Researcher: The target is the DinB-like domain-containing protein from Chloroflexota, possibly just one domain of it.
Target sequence: MLPTEAILAAHRRNWDMIDTALSELDYDLLTRRPEDHCNSVAWILWHMSRVLDTFINTRLMSREQVWGKNGWVSQFNVPDHLEDRGVGWTEQDVSLWTPPEKDIQLGYYEEVKAVFNSSVHELTNDHLAESRIILPVETPRLVADALGQVTWDAIAHGGQIAYLRGLFVGNGWHR
Starting nanobody, numbered straight along the chain: DVQLQASGGGSVQAGGSLRLSCVASQNLDDGYALGWYRQVPGSQRERVALILKDVSEYAGSVEGRFTISRDNAKNSIYLQMNNLKPEDSAVYYCRAEGDKLYWGQGTQVTVSS

Predicted complex (target, then binder):
């Protein structure tokens, strides 16, 4: 078993959880914040997808992100003056953002999921053992360490999405 | 958007030196990871060197021979290439990574035996 198979197994369970959580949320619930200082499912899904896209395409593979390459950036209504992964957004920034339709939100997530899966599947043990500067860490680190970080981030956000689904429409589907 | 213009390529005999330059269209703050990549036909682009703030790192094949540096006043990064070998022949690209990834146009380096 390759180390990447264990990582992909964790992501697969996370994506299955997310997919199930999203399936019964309409636009109103996707964009709802439980309180004014909270993020919506829409924001969390977009932020998580942007982090994965940036990591796998820009930082690891040195290639164009699907965000720009496939035109998603023009469909998400992100204000020009704000950081376009959601980093540093204030509660007012989130409140003023109008997320796109559900099928646009999920379309981007699905493309990122596919590219991430195929790209991680192709990583070798030699590539994982490379040490280099991989942002946001500003000193050389292992590719394996960076992959672990992005995996932790995605699973944390998956848990946030699942929790909000339960808050809005009850658990019943997953406990 | 950031535009990057690379220059300084050329032909040189093995053991020689070249200095590549890359000029950015705007000032890049010190949060940008700046670097040089190279590519031979039929291969993927290969990392040569990166610099972030005062930390530099190099591919093993060039360590000790190449030096990356930056001059913020001129919006420029440089690659000093010493003791060049035929296997260093490639198209060299400068790269800037911040919230987005920007590439320069390539500059050809050819090292003769």
């Amino acid at each position: 078993m390759l180390p990447t198979e264990a990582i992909l197994a964790a992501h697969r369970r996370n994506w299955d959880m997310i997919d199930t959580a999203l399936s019964e949320l309409d636009y109103d619930l996707l964009t709802r914040r439980p309180e004014d200082h909270c993020n919506s499912v829409a924001w969390i899904l977009w932020h998580m997808s942007r982090v994965l896209d940036t990591f796998i395409n820009t930082r690891l593979m040195s290639r164009e992100q699907v965000w720009g390459k496939n035109g998603w950036v023009s469909q998400f209504n992100v204000p020009d003056h704000l950081e376009d992964r959601g980093v540093g957004w204030t509660e007012q920034d989130v409140s003023l953002w109008t997320p796109p339709e559900k099928d646009i939100q999920l379309g981007y997530y699905e493309e990122v999921k596919a590219v991430f899966n195929s790209s991680v599947h192709e990583l070798t043990n030699d590539h994982l053992a490379e040490s280099r500067i991989i942002l946001p860490v500003e000193t050389p680190r292992l590719v394996a360490d960076a992959l672990g970080q992005v995996t932790w981030d995605a699973i944390a956000h998956g848990g946030q999405i699942a929790y909000l689904r339960g808050l809005f429409v009850g658990n019943g589907w997953h406990r | 958007d950031v535009q990057l213009q690379a220059s300084g390529g050329g032909s040189v005999q093995a053991g020689g030196s070249l200095r590549l330059s890359c000029v950015a269209s705007q000032n890049l703050d010190d949060g940008y990871a700046l670097g040089w990549y190279r590519q031979v036909p039929g291969s993927q682009r290969e990392r040569v060197a990166l610099i972030l703030k005062d930390v530099s790192e190099y591919a093993g094949s060039v360590e000790g021979r190449f030096t990356i540096s930056r001059d913020n006043a001129k919006n420029s990064i440089y690659l000093q290439m010493n003791n060049l070998k035929p296997e260093d022949s490639a198209v060299y690209y400068c790269r800037a990574e911040g919230d987005k990834l920007y590439w320069g146009q390539g500059t050809q380096v050819t090292v003769s035996s």
Everything said here about structure or binding is a model's prediction, and no experiment has tested any of it.

Researcher: The first round is p.Leu52Tyr, in CDR2. Leu52 rests against the target's Ile133 and Glu138. What does tyrosine do there?

Modeller: It is computed to be strongly unfavorable, so the starting design remains the baseline. The model finds no placement of the variant that it trusts, which leaves no new contacts to read. Tyrosine is much larger than leucine and carries a polar hydroxyl, so it may not fit among the neighboring side chains as they stand.

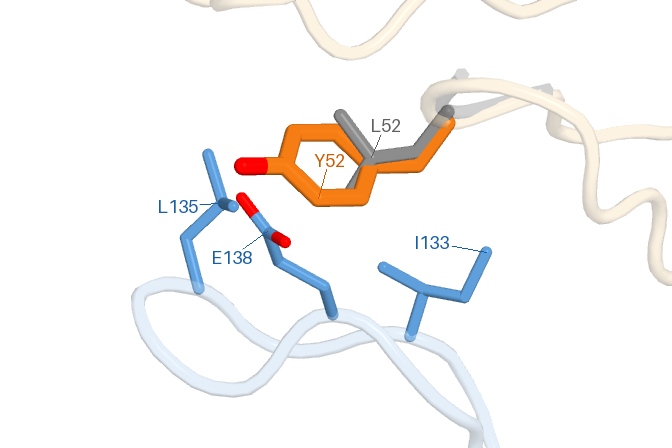
Close-up of p.Leu52Tyr laid onto the earlier design's pose, with the old side chain gray, the new one orange and the target's Ile133, Leu135 and Glu138 blue. The close-ups each come from a single predicted structure, whose polar contacts are dashed; only those that persist from model to model count as bonds in the text.

Researcher: The next round stays at that position with p.Leu52Met. Leucine's contacts are the same, with the target's Ile133 and Glu138. Does methionine, which is also nonpolar, keep them?

Modeller: Predicted affinity falls sharply, and the baseline is unchanged. Again no reliable pose emerges. Methionine is close to leucine in size and polarity, so simple chemistry doesn't account for so large a drop, and there are no contacts to explain it.

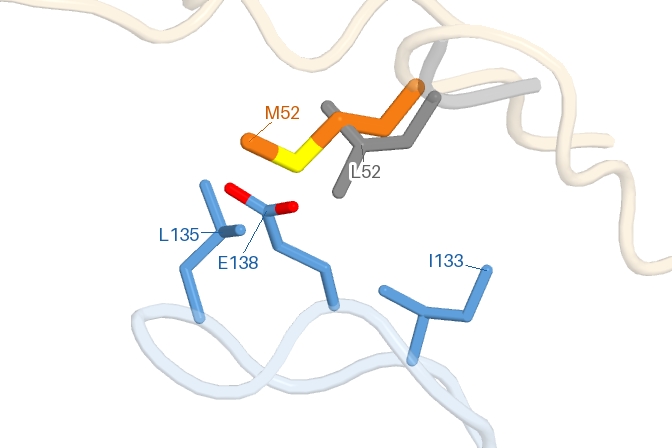
Close-up of p.Leu52Met, with the target's Ile133, Leu135 and Glu138.

Researcher: This round has two substitutions, p.Glu57Asp in CDR2 and p.Glu97Met in CDR3. Glu57 lies against the target's Arg132 and Ile133 and hydrogen-bonds to the backbone of Ile133. Glu97 forms a salt bridge with the target's Arg59 and also touches its Leu135.

Modeller: Together they are predicted to be very harmful, and the baseline stays put. Neither new side chain has a dependable position. Methionine has no charge to pair with Arg59, which may be part of the problem, but the round can't separate the two changes.

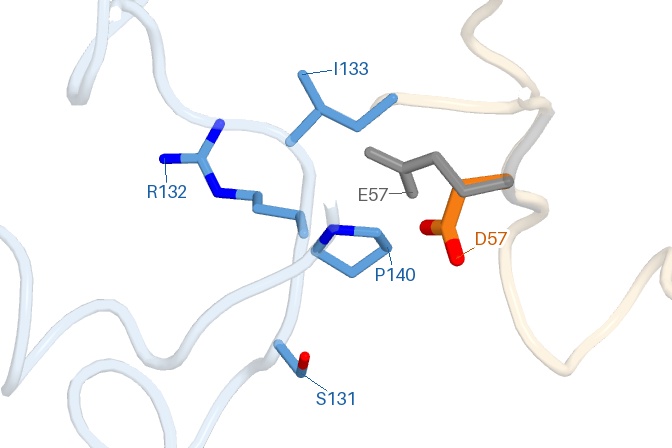
Close-up of p.Glu57Asp laid onto the earlier design's pose, with the target's Ser131, Arg132, Ile133 and Pro140.

Researcher: Now p.Leu50Met, also in CDR2, where Leu50 sits against the target's Ile133.

Modeller: The predicted effect is positive, and this design becomes the baseline. Oddly, Met50 itself makes only slight contact with Ile133. Elsewhere, the binder's Arg95 gains a hydrogen bond to the target's Ser62, while Glu57 loses its bond to the Ile133 backbone and Leu101 moves off Thr58. The new Arg95 bond may help, but with gains and losses mixed, the contacts don't fully explain the improvement.

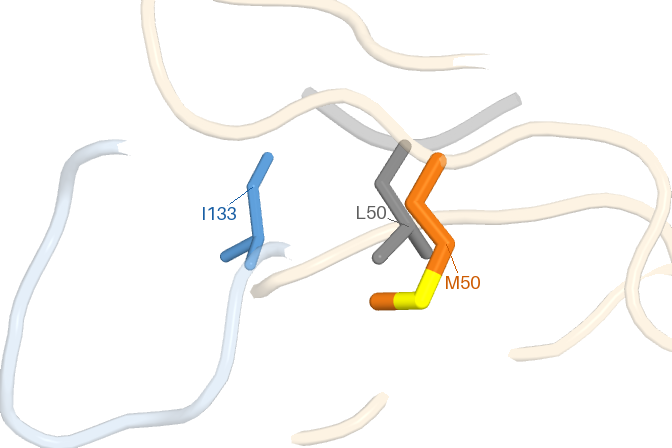
Close-up of p.Leu50Met, with the target's Ile133.

Researcher: With Met50 in place, the next round is p.Arg95Ser in CDR3. Arg95 hydrogen-bonds to the backbone of the target's Thr58 and to Ser62. Can serine stand in?

Modeller: No, predicted affinity falls, and the baseline keeps Arg95. Ser95 has no lasting contact with the target, and the whole pose shifts. Met50 now rests on Ile133 and Glu57 recovers its bond to that residue's backbone, but Glu97 loses touch with Thr58. The likely reason is reach: serine is polar but far shorter than arginine, and it has no charge.

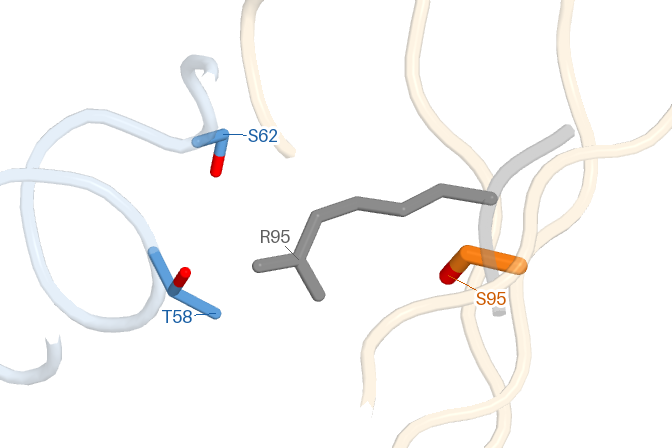
Close-up of p.Arg95Ser, with the target's Thr58 and Ser62.

Researcher: Next is p.Leu101Glu, near the end of CDR3. In the baseline, Leu101 lies on the target's Ser62 and Arg63. Would an acid do well beside that arginine?

Modeller: The substitution is computed to be unfavorable, and the baseline holds. The pose shifts, and Glu101 ends up with only faint contact to the target's Gln65 and Asp84, not Arg63. The binder's Arg47 and Val55 pick up contacts with Ser62 and Ile133 respectively, but Tyr37 loses its hydrogen bond to Ser62, and Leu52 comes away from Ile133. A likely factor is that a nonpolar contact has been exchanged for a negative charge near another negative charge, Asp84.

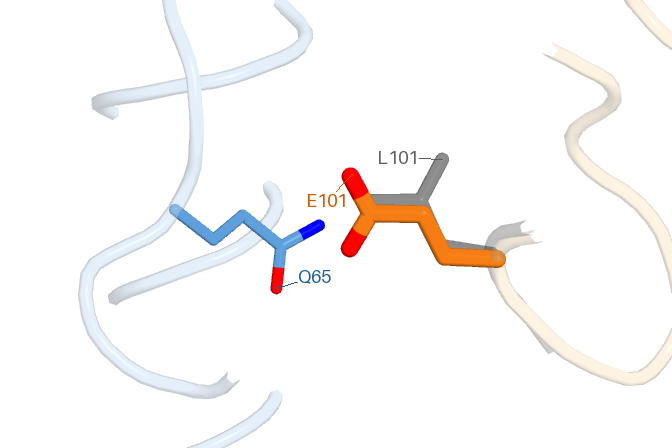
Close-up of p.Leu101Glu, with the old binder laid onto the new pose and the target's Gln65 shown.

Researcher: Another double follows: p.Glu57Met in CDR2 with p.Leu101Trp in CDR3. Glu57 now touches only the target's Ile133, and Leu101 covers Ser62 and Arg63.

Modeller: The pair is predicted to be very harmful, so neither substitution is carried forward. The model can't place the variant with any certainty. Methionine removes a charge and tryptophan adds a lot of bulk. Either could matter, and nothing here tells them apart.

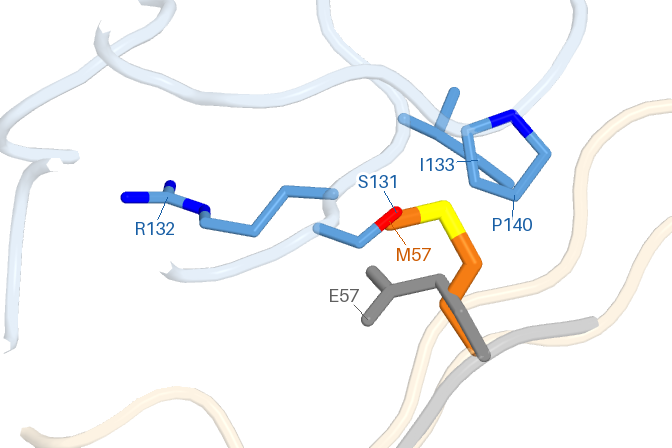
Close-up of p.Glu57Met laid onto the earlier design's pose, with the target's Ser131, Arg132, Ile133 and Pro140.

Researcher: This round changes Glu97 alone, with p.Glu97Ile. In the baseline, Glu97 touches the target's Thr58 and Leu135 and keeps its salt bridge with Arg59. Could a greasy side chain do better next to that leucine?

Modeller: Predicted affinity drops a long way, and Glu97 stays in the baseline. No trustworthy pose comes out. Isoleucine might suit Leu135, but it can't offer Arg59 an opposite charge, and that is the probable cost.

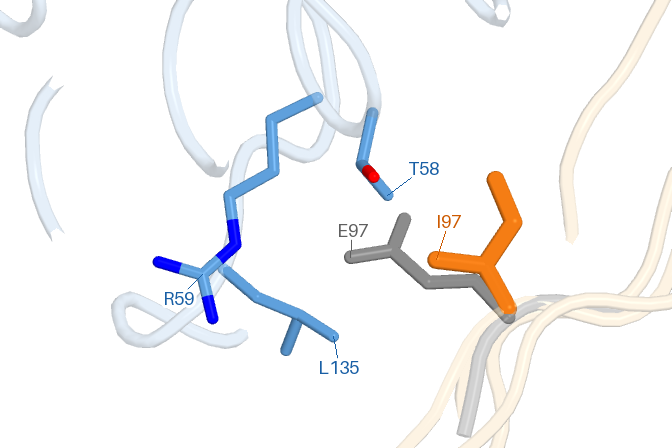
Close-up of p.Glu97Ile laid onto the earlier design's pose, with the target's Thr58, Arg59 and Leu135.

Researcher: Two CDR2 substitutions come next, p.Leu52Tyr and p.Glu57Asp. Leu52 touches the target's Ile133 and Glu138, and Glu57 touches Ile133. Both changes have appeared in earlier rounds, but never together, and never alongside Met50.

Modeller: As a pair they are predicted to be helpful, and the design carrying both is the new baseline. Tyr52 reaches the target's Ile133, Leu135 and Glu138. Asp57 touches Arg132 and Ile133 and hydrogen-bonds to the Ile133 backbone. Glu97 gives up its contact with Leu135. The shorter aspartate may leave more room for the large tyrosine, but Met50 is also new since tyrosine was first tried, so the credit can't be assigned to any one residue.

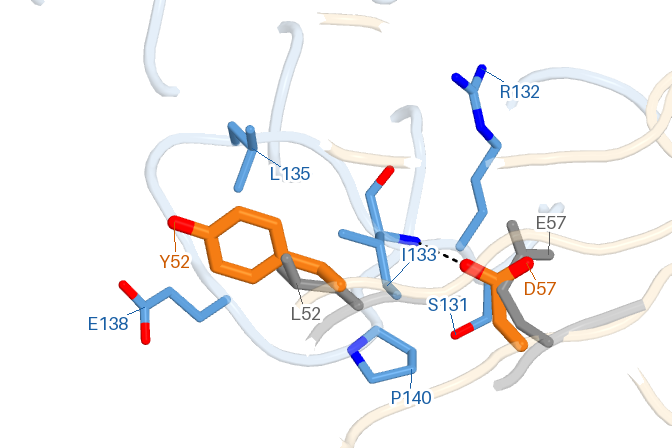
Close-up of p.Leu52Tyr and p.Glu57Asp, with the target's Ser131, Arg132, Ile133, Leu135, Glu138 and Pro140.

Researcher: On to CDR1 with p.Ala33Leu. Ala33 makes only marginal contact with the target's Leu135.

Modeller: The substitution is computed to be favorable, and Leu33 joins the baseline. It now presses against both Ile133 and Leu135, while Val55 loses its contact with Pro140. The inference is simple: a larger nonpolar side chain covers more of a nonpolar patch than alanine's single methyl can.

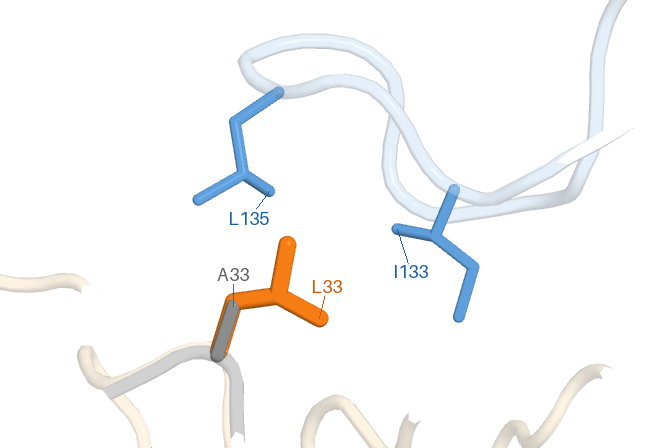
Close-up of p.Ala33Leu, with the target's Ile133 and Leu135.

Researcher: Back in CDR3, the round is p.Leu101Tyr. Leu101 still lies on the target's Ser62 and Arg63. Does an aromatic ring with a hydroxyl add anything?

Modeller: It adds contacts, yet the predicted effect is negative, and the baseline keeps leucine. Tyr101 still covers Ser62 and Arg63 and gains hydrogen bonds to the backbone of Ser62, Arg63 and Glu64. Meanwhile, the binder's Tyr37 loses its hydrogen bond to Ser62. That loss may contribute, but the contacts alone don't explain why the result is worse. A longer list of contacts is not always a better predicted interface.

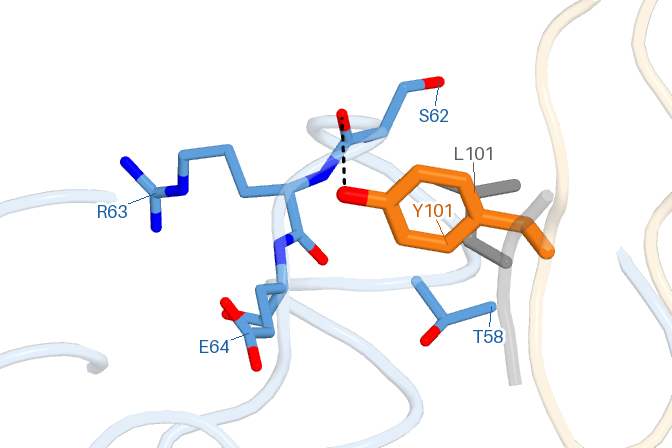
Close-up of p.Leu101Tyr, with the target's Thr58, Ser62, Arg63 and Glu64.

Researcher: The same position again, now p.Leu101Pro. Leucine's contacts are still the target's Ser62 and Arg63.

Modeller: Predicted affinity falls here too, and the baseline doesn't change. Pro101 touches Thr58 instead of Ser62 and Arg63. Proline is smaller than leucine and stiffens the chain, so it probably can't cover the same surface.

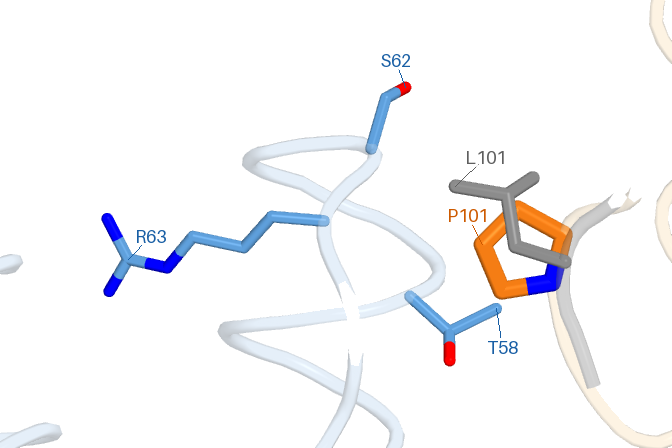
Close-up of p.Leu101Pro, with the target's Thr58, Ser62 and Arg63.

Researcher: Next, p.Ser56Asp in CDR2. Ser56 only grazes the target's Ile133 and Pro140. Does a negative charge matter there?

Modeller: Apparently not. It is predicted to be harmless, with no real change in either direction, and the baseline keeps serine. Asp56 makes the same slight contacts with Ile133 and Pro140. A side chain that touches the target so lightly probably has little influence on the interface.

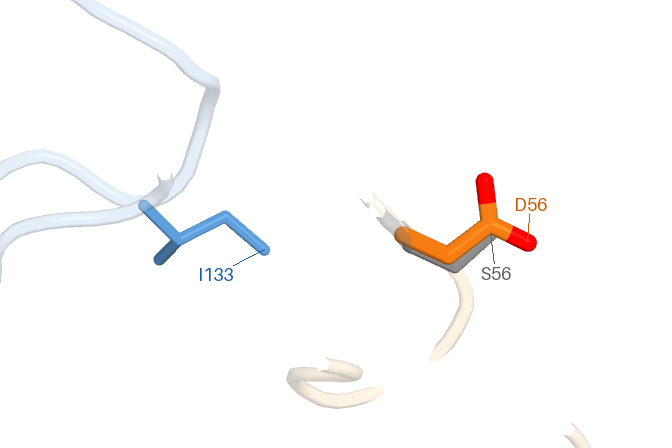
Close-up of p.Ser56Asp, with the target's Ile133.

Researcher: Position 97 returns with p.Glu97Gln. Glu97 touches the target's Thr58 and pairs with Arg59. Glutamine is nearly the same size but neutral, so is shape enough?

Modeller: Shape doesn't seem to be enough. The substitution is computed to be highly unfavorable, and the baseline retains glutamate. The new pose is too uncertain to yield contacts. Since the main difference is the missing negative charge, this round points most directly to the salt bridge with Arg59 as the feature that counts.

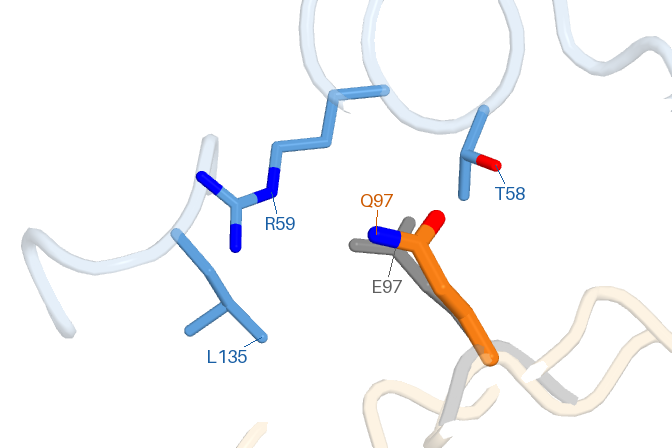
Close-up of p.Glu97Gln laid onto the earlier design's pose, with the target's Thr58, Arg59 and Leu135.

Researcher: Then p.Glu97Tyr, replacing the same contacts with the target's Thr58 and Arg59. Could an aromatic ring against the arginine make up for the lost charge?

Modeller: The prediction says no: the effect is negative and large, and Glu97 stays. Once more the model has no firm placement to show. Tyrosine is bulkier as well as neutral, but the lost charge is what it shares with the other failed replacements here.

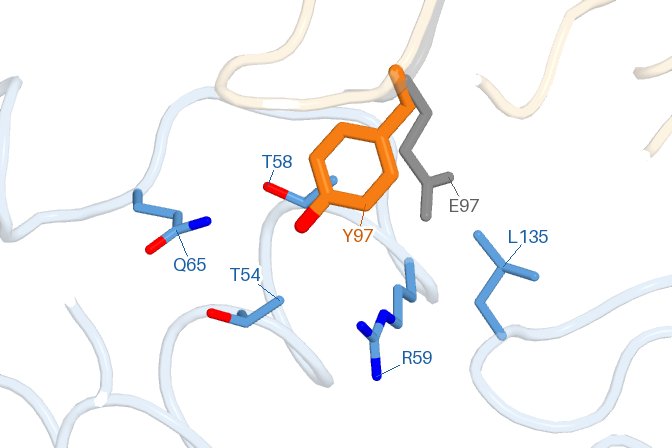
Close-up of p.Glu97Tyr laid onto the earlier design's pose, with the target's Thr58, Arg59, Leu135, Thr54 and Gln65.

Researcher: Position 56 comes up again with p.Ser56Met. Serine's contacts with the target's Ile133 and Pro140 are still slight. Does a longer, nonpolar side chain gain a hold?

Modeller: Predicted affinity neither rises nor falls appreciably, so the baseline stays as it is. Met56 grazes the same two residues just as lightly. Its extra length finds no new contact, which probably explains the flat result.

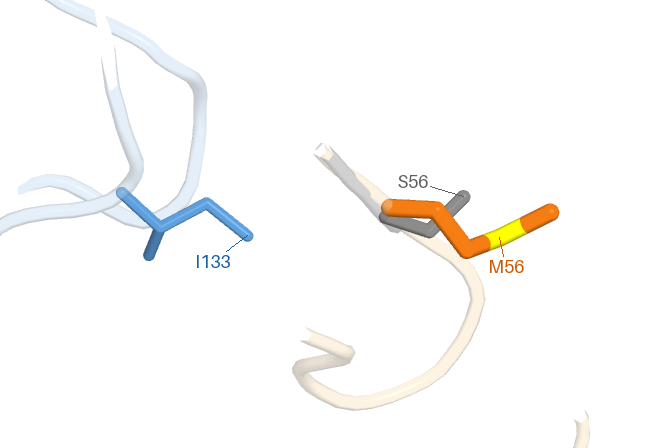
Close-up of p.Ser56Met, with the target's Ile133.

Researcher: The next round is p.Tyr52Glu in CDR2. Tyr52 contacts the target's Ile133, Leu135 and Glu138.

Modeller: This is predicted to be very harmful, and the baseline keeps tyrosine. There is no pose firm enough to interpret. Glutamate swaps an aromatic ring for a negative charge beside nonpolar residues and the target's own Glu138, so lost nonpolar contact and repulsion are both likely causes.

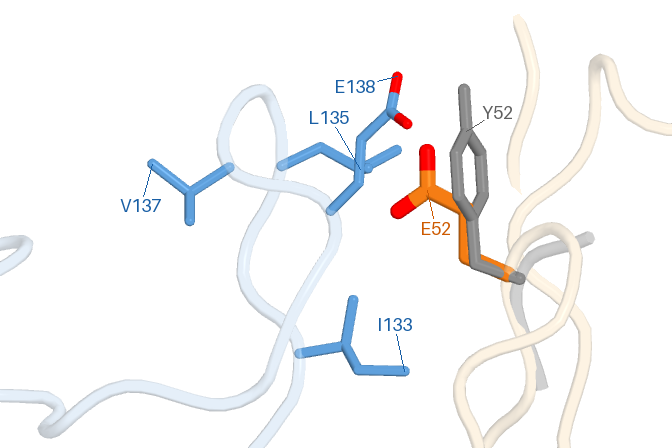
Close-up of p.Tyr52Glu laid onto the earlier design's pose, with the target's Ile133, Leu135, Val137 and Glu138.

Researcher: That was the last round. Which design stands at the end?

Modeller: The best is the baseline set by p.Ala33Leu. It differs from the start by p.Ala33Leu, p.Leu50Met, p.Leu52Tyr and p.Glu57Asp, and its predicted affinity is far better than the starting design's.
Final sequence: DVQLQASGGGSVQAGGSLRLSCVASQNLDDGYLLGWYRQVPGSQRERVAMIYKDVSDYAGSVEGRFTISRDNAKNSIYLQMNNLKPEDSAVYYCRAEGDKLYWGQGTQVTVSS

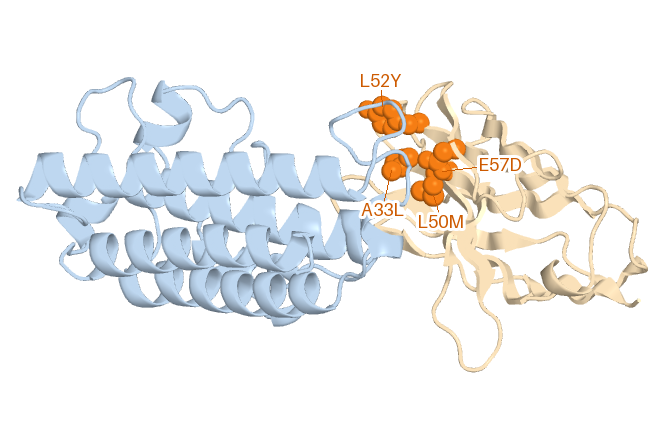
The whole final complex, with the target pale blue, the binder pale orange and the side chains that differ from the start shown as orange spheres.

Researcher: What, then, does this target want from a binder?

Modeller: The predictions favor a nonpolar center with charged and polar contacts around it. The center is the target's Ile133 and Leu135. Position 33 does better with leucine than with alanine, and Tyr52 covers both residues. Tyrosine at 52 comes with a condition, though: it is predicted to help alongside Asp57 and Met50, but to harm in the original setting. Glutamate at 52 is best avoided. Methionine is favored over leucine at position 50, for reasons the contacts leave unclear.

Around that center, position 97 needs a negative charge for the target's Arg59. Isoleucine, glutamine and tyrosine each bring a large predicted loss there. Position 95 favors arginine, long enough to hydrogen-bond with Ser62 and the Thr58 backbone, over serine. Asp57 bonds to the Ile133 backbone in the final design, but its own share of the benefit was never isolated. At 101, leucine against Ser62 and Arg63 is preferred to glutamate, tyrosine or proline; tryptophan was tried only in a failed pair, so its own effect is unknown.

Lys53 pairs with the target's Glu138, and Arg47 with Glu130, although Arg47 also sits near the like-charged Arg132. Neither was varied, so their importance is an inference from the modelled contacts. Position 56 tolerates both aspartate and methionine without predicted gain, so changes are better spent where side chains truly meet the target.